# Designing an antibody Fv against an InsA N-terminal domain-containing protein

The site on this InsA N-terminal domain-containing protein from Sulfolobaceae posed a mixed chemical problem. Its strands carried lysines and arginines interspersed with tyrosines and aliphatic side chains, so a binder had to accommodate positive charge, nonpolar surface and exposed backbone within a small area.

Target sequence: MKCRCCGSTNVIKYGKLKSGKRVYYCKDCHRYWVENATFSKYPDSVRNRAVSLVKQGKSVREVSKELLIPKSTIYKWVAKTCDEER

Starting Fv: VH: QVQLQQSGPELVRPGVSVKISCKGSGYTFTDSVIHWVKQSHAKSLEWIGVFDILYDDINYNQKFKGRATMTVDKSSSTAYMELARLTSEDSAIYYCARYPTYYDSYNYTAYWGQGTSVTVSS VL: DIVLTQSPASLAVSLGQRATISCRASESDNDDDPYLMNWFQQKPGQPPKLLISAETHRASGVPARFIGSGSGTDFSLNIHPVEEDDTAMYFCQQLNYNSSTFGGGTKLEIK

In silico complex, binder last:
Amino acid sequence: MKCRCCGSTNVIKYGKLKSGKRVYYCKDCHRYWVENATFSKYPDSVRNRAVSLVKQGKSVREVSKELLIPKSTIYKWVAKTCDEER
Amino acid sequence: QVQLQQSGPELVRPGVSVKISCKGSGYTFTDSVIHWVKQSHAKSLEWIGVFDILYDDINYNQKFKGRATMTVDKSSSTAYMELARLTSEDSAIYYCARYPTYYDSYNYTAYWGQGTSVTVSS
Amino acid sequence: DIVLTQSPASLAVSLGQRATISCRASESDNDDDPYLMNWFQQKPGQPPKLLISAETHRASGVPARFIGSGSGTDFSLNIHPVEEDDTAMYFCQQLNYNSSTFGGGTKLEIK
């Protein structure tokens, strides 16, 4: 298992949600995430950061690799934010 | 400028409930992980529970399960902890704390409220 | 329940020397649910302040003289060199996503 944020292998199991989904923690970047997190439930701050990075000139592919979010999801967010321009 | 502002002191009788508020500012409330902690006269810290607002997931210390109820109001950026059936052993300072989250890349630290003193007297 | 035993309960250390605070867990991980160890400083009249996360990671703004270490059931916080401002209570906390426990605390005084 690799860290969703930094790609480190220094990852531990960190408990579970009530739903039974596994929680992981990265000991290198000190963040946690939920296994197979649904992309439809991304917090607003993640969406805003992804859109901001694209608007700053990063490609959707670069942002997808950096944030570990599918390109299609980021493309959908950017399209929604920039409807009149594209 | 991250701040957690807690409600004021409570003086109550045994058997009553208290509900403590913890209003956050200067950060994204909906991505927050809020812990509640009791500090007794002996300065000891006791974990009450945690509310992960991002995943809407709650975990309680078994000792407080059934007496403590944690809730949030996203529209007012406020977390609440209600403690029922108080006894003199519940007299303490109660803290809310925002622990570092997935999205806190620049300031990796915990932010604590100022504490709420609860005094249970007969 | 996991019990965290801090030792010593109090210590006095000369300015510039080393303070060592220990935290021992009553049990280690026995499944896929390991715990992390945090350290907090609390000065009189203030809420706790996070010093160390995940055994060794200093929180933002914490000086390098605070060093966390340990694994399994035995953890420590080292402060070297101690400064006058380090007079405080120190707490360890063990946690994962589902549960947490605090140690009983250690009072540090600079003599």

All structures and binding outcomes described here were computed, and none was measured. Residues are numbered sequentially along each chain, not by an antibody scheme. Binder residues are marked VH or VL, and unmarked residues belong to the target.

In the starting model, VL CDR1 lay against Ile12, Lys13, Tyr14, Arg22 and Tyr25, while VL CDR3 followed the strand from Tyr14 to Leu17. VH CDR2 met Leu17, Lys18 and Tyr32, and VH CDR3 reached His30 and Arg31. Each variant was compared with the baseline, meaning the best design up to that point.

1. VH Y99R was predicted to be tolerated, with binding about unchanged. VH Tyr99, in CDR3, had no steady target contact, whereas the arginine hydrogen-bonded to Tyr14. The pose shifted, bringing VH Tyr102 against Cys5 and VL Leu36 against Lys27 while drawing VL Ala54 off Tyr25. A new hydrogen bond need not be a net gain, since both partners give up bonds to water. The starting design remained the baseline.

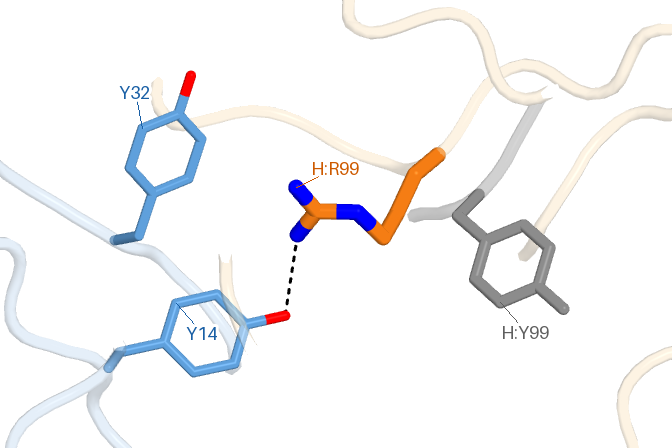
VH Y99R near Tyr14 and Tyr32, with the old side chain in gray, the new one in orange and target residues in blue. In every panel, a dashed line is a polar contact in that particular model; some don't hold up in repeat predictions, and the text doesn't count them.

2. The pair VH L54K/VL D33N improved predicted binding. VH Leu54, in CDR2, had rested against Pro43, and the lysine instead sat near the like charge of Lys80. VL Asp33, in CDR1, had formed a salt bridge with Arg22, but the asparagine had no steady partner. Neither local change explained the gain. However, the pose shifted so that Lys27 gained a salt bridge from VL Asp29 and packing from VL Leu36, while VL Ala54 eased away from Tyr25. That rearrangement may have outweighed the losses, though neither mutation could be credited alone. Both entered the baseline.

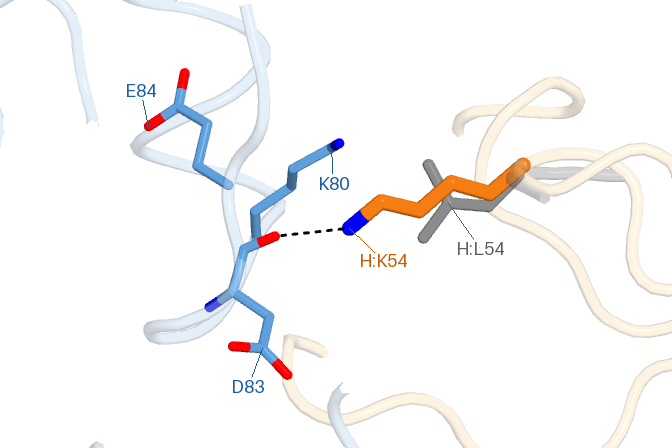
VH L54K near Lys80, Asp83 and Glu84, with the old binder laid onto the new pose.

3. VL L36F was predicted to be severely damaging. The CDR1 leucine had nestled among Ile12, Tyr14, Tyr25 and Lys27, and phenylalanine kept only the tyrosines. A flat, rigid ring probably fitted this surface less well than a branched aliphatic chain. A new backbone hydrogen bond from VH Asp56 to Lys18 did not compensate, and the leucine stayed.

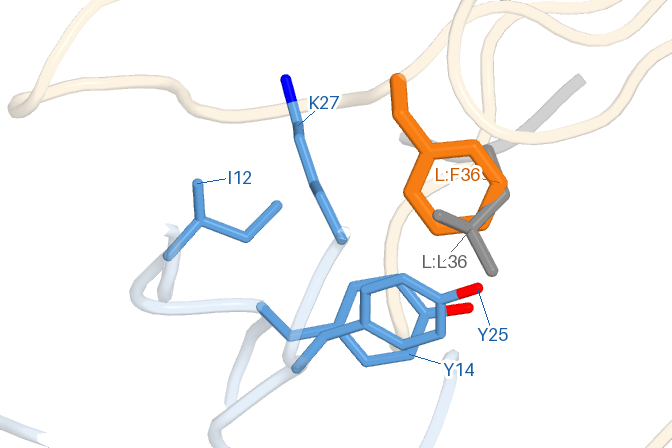
VL L36F among Ile12, Tyr14, Tyr25 and Lys27.

4. With VH D57I/Y102F, predicted binding was greatly reduced. In the baseline, VH Asp57 in CDR2 lay against Leu17 and hydrogen-bonded to the Lys18 backbone. VH Tyr102 in CDR3 touched Arg31 and Lys80, and its backbone bonded to Arg31. The variant could not be placed reliably on the target and was dropped. Isoleucine cannot make a side-chain hydrogen bond, which offered one plausible cause, but the loss of the tyrosine hydroxyl was not tested separately.

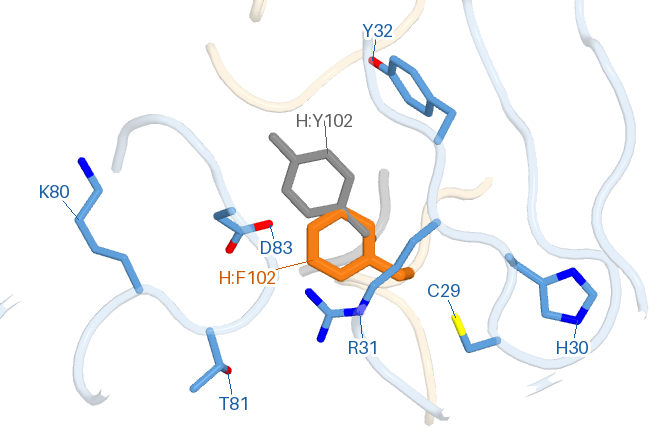
VH Y102F with nearby target residues including His30, Arg31, Tyr32 and Lys80.

5. VL N98L sharply reduced predicted binding. This CDR3 asparagine had hydrogen-bonded to the backbone of Lys16, and the leucine variant gave no dependable pose. Leucine is similar in size but has no polar group, so it may have left that stretch of backbone without a partner. The asparagine was retained.

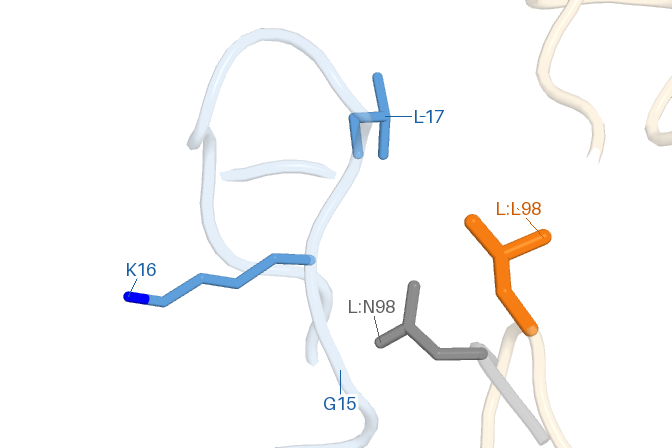
VL N98L beside Gly15, Lys16 and Leu17, with the variant laid onto the earlier design's pose.

6. VL A54H was predicted to be damaging. The CDR2 alanine had only grazed Tyr25 and His30, while histidine pressed against Tyr14 and Tyr25 and hydrogen-bonded to Tyr14. Nearby, VL Asp32 gained bonds to Lys13 and Arg22, and VL Asn33 bonded to Arg22, but VL Asp29 and VL Leu36 both lost Lys27. The contacts alone did not explain the decline, although burying a larger polar ring may have carried a cost. The baseline kept its alanine.

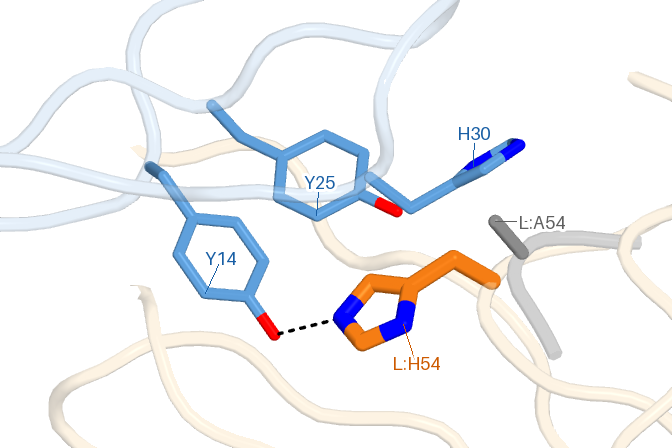
VL A54H beside Tyr14, Tyr25 and His30.

7. For VH D57K, predicted binding was greatly reduced. The mutation removed the aspartate that touched Leu17 and bonded to the Lys18 backbone, and no reliable pose emerged. Lysine cannot accept a hydrogen bond from a backbone amide, and it would bring positive charge toward Lys16 and Lys18. Together with the earlier isoleucine-containing variant, this suggested a need for a short hydrogen-bond acceptor. The aspartate stayed.

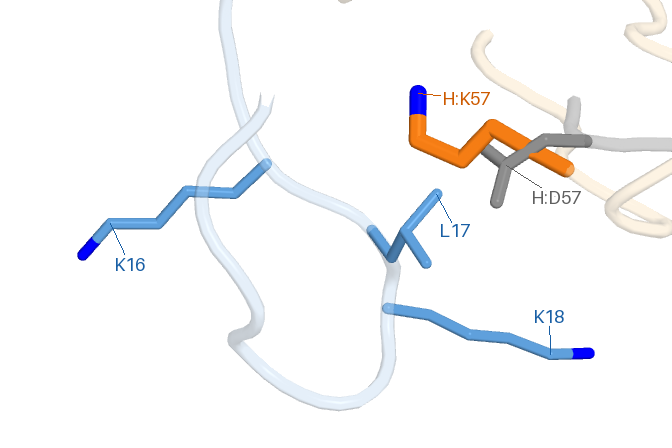
VH D57K near Lys16, Leu17 and Lys18.

8. VH D31N was predicted to be advantageous. Although this CDR1 aspartate had bonded to Ser45 in the starting design, it had no steady target contact in the current baseline, and neither did the asparagine. The contacts therefore offered no explanation, and an indirect effect of removing the charge was only a possibility. The mutation joined VH L54K/VL D33N in the baseline.

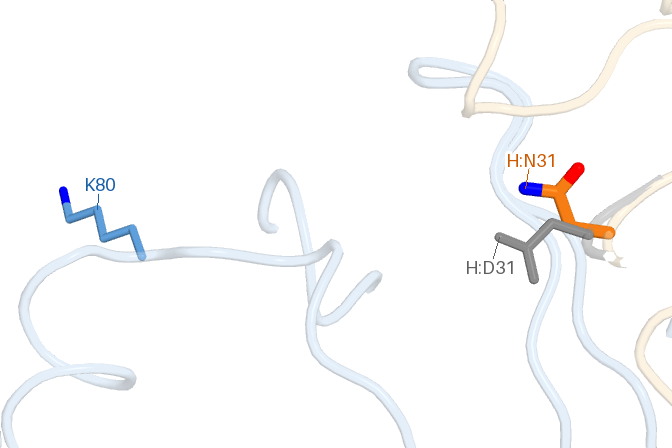
VH D31N shown with Lys80.

9. VH D52Y strongly reduced predicted binding. The CDR2 aspartate had hydrogen-bonded to Tyr32, whereas the new tyrosine simply leaned against it. In the same loop, VH Asp57 lost its hold on Leu17 and Lys18, suggesting that the bulky ring disturbed its neighbors. The salt bridge between VL Asp29 and Lys27 also disappeared. New hydrogen bonds from VH Tyr102 to Arg31 and VH Tyr108 to His30 did not offset these losses, and the baseline stood.

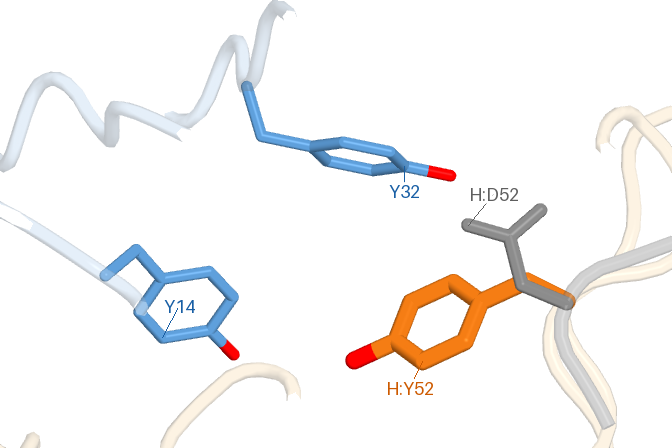
VH D52Y near Tyr14 and Tyr32.

10. VL Y97G was predicted to be highly damaging. This CDR3 tyrosine had spread across Tyr14, Gly15, Lys16, Leu17, Val23 and Tyr32, while its backbone hydrogen-bonded to that of Tyr14. Glycine preserved the backbone bond but none of the packing. The side chain therefore appeared essential to this position's contribution, although glycine's flexibility may have added to the penalty. The mutation was not kept.

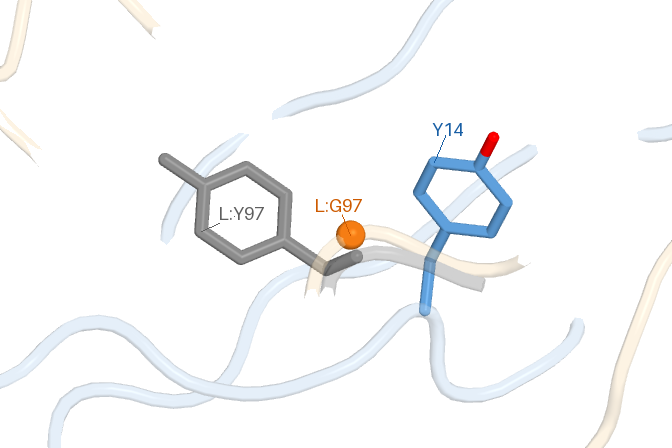
VL Y97G beside Tyr14, with the old binder laid onto the new pose.

11. With VL L36W, predicted binding was severely reduced. Where leucine had fitted against Ile12, Tyr14, Tyr25 and Lys27, tryptophan left the Fv without a trustworthy placement. Read alongside the phenylalanine variant, this suggested a space poorly shaped for large aromatic rings. Leucine remained in the baseline.

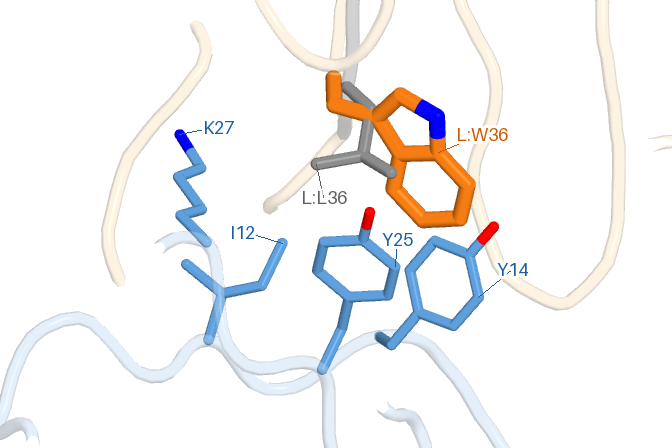
VL L36W among Ile12, Tyr14, Tyr25 and Lys27, with the variant laid onto the earlier design's pose.

12. The combination VL A54H/N96Y was predicted to be very damaging. VL Ala54 had lightly brushed Tyr25 and His30, and VL Asn96 in CDR3 had rested on Tyr14. The variant's pose was too uncertain for contacts to be read. Enlarging both residues may have crowded Tyr14, which the histidine had reached earlier. That histidine had been unfavorable alone on a previous baseline, but the tyrosine was never isolated. Neither was carried forward.

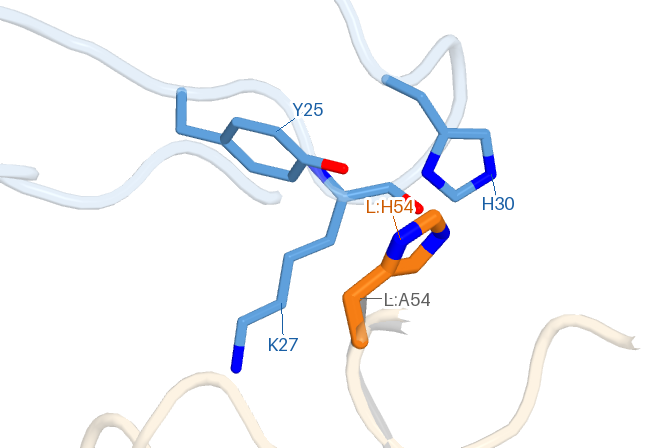
VL A54H near Tyr25, Lys27 and His30, with the variant laid onto the earlier design's pose.

13. VL D29S/Y97N greatly reduced predicted binding. In CDR1, serine gave up the aspartate's salt bridge with Lys27. In CDR3, asparagine kept the backbone bond to Tyr14, still touched Tyr14, Gly15 and Val23, and bonded to the Lys16 backbone, but it no longer reached Leu17 or Tyr32. Among other adjustments, Tyr32 traded VH Tyr55 for VH Tyr102, and VL Pro34 exchanged Ile12 for Tyr14. Either mutation could have contributed to the decline, and both were discarded.

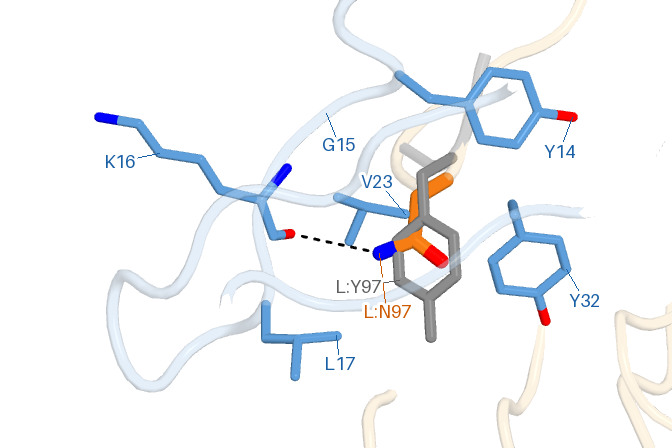
VL Y97N with Tyr14, Gly15, Lys16, Leu17, Val23 and Tyr32.

14. Predicted binding was reduced by VL Y97I. Isoleucine retained the backbone bond and the packing against Tyr14, Gly15, Lys16 and Val23, but fell short of Leu17 and Tyr32. Elsewhere, VH Lys54 gained a salt bridge with Asp83, and VL Pro34 again moved from Ile12 to Tyr14. The penalty was smaller than with glycine, consistent with a nonpolar side chain replacing part of the ring's coverage. Tyrosine was retained.

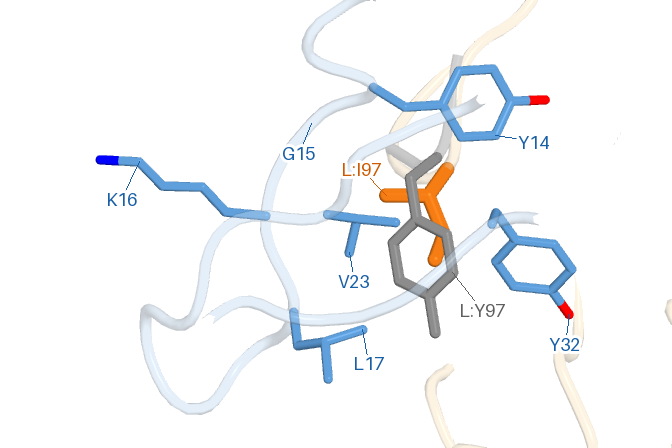
VL Y97I with Tyr14, Gly15, Lys16, Leu17, Val23 and Tyr32.

15. VL P34D improved predicted binding. The CDR1 proline had lain against Ile12 and Lys13. Aspartate kept the Ile12 contact and added hydrogen bonding to the Lys13 backbone, including a backbone-to-backbone bond. Neighboring VL Asp32 gained salt bridges with Lys13 and Arg22 and a backbone bond to Arg22, while VL Asp29 lost Lys27. Proline lacks an amide hydrogen and restricts the backbone, so its replacement probably helped the loop pair with the strand. The negative charge may also have suited these basic surroundings. The mutation entered the baseline.

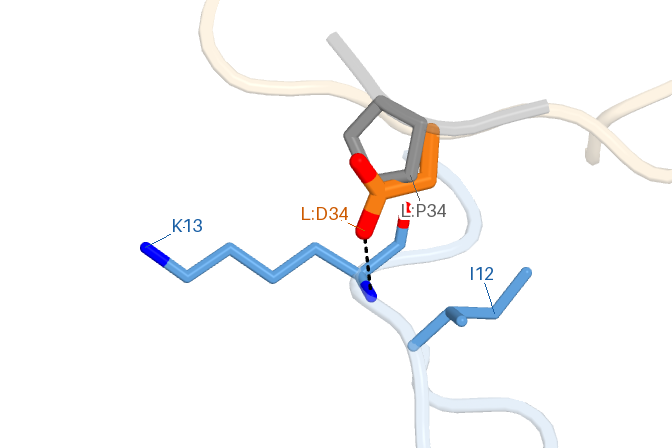
VL P34D beside Ile12 and Lys13.

The best design overall carried VH D31N/L54K and VL D33N/P34D. Its predicted binding was greatly improved over the start, and its interface was modelled with moderate confidence.

Final Fv: VH: QVQLQQSGPELVRPGVSVKISCKGSGYTFTNSVIHWVKQSHAKSLEWIGVFDIKYDDINYNQKFKGRATMTVDKSSSTAYMELARLTSEDSAIYYCARYPTYYDSYNYTAYWGQGTSVTVSS VL: DIVLTQSPASLAVSLGQRATISCRASESDNDDNDYLMNWFQQKPGQPPKLLISAETHRASGVPARFIGSGSGTDFSLNIHPVEEDDTAMYFCQQLNYNSSTFGGGTKLEIK

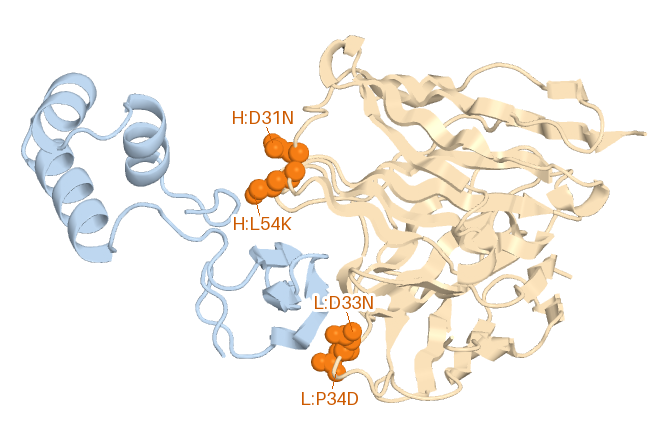
The whole final complex, with the target in pale blue, the binder in pale orange and side chains that differ from the start as orange spheres.

The predictions favored a binder that satisfied the target's backbone from Lys13 to Lys18 while covering the adjacent nonpolar surface. The backbone partners were VL Asp34, VL Tyr97, VL Asn98 and VH Asp57, all short and polar except the tyrosine, whose ring reached Leu17 and Tyr32. Branched, aliphatic VL Leu36 suited the patch around Ile12 and Tyr25, and compact VH Asp52 suited hydrogen bonding to Tyr32. Acidic VL Asp32 and VL Glu55 met Lys13, Arg22 and Lys27, and VH Tyr55 covered Leu17, Tyr32 and Val34, though these binder positions were never varied.

The predictions disfavored large rings in place of VL Leu36 or VH Asp52, histidine for VL Ala54, smaller substitutes for VL Tyr97, leucine for VL Asn98 and positive charge at VH Asp57. Extra contacts alone were a poor guide, and the favored designs preserved the close fit around Tyr14 and Tyr32 along with the hydrogen bonds to the target's backbone.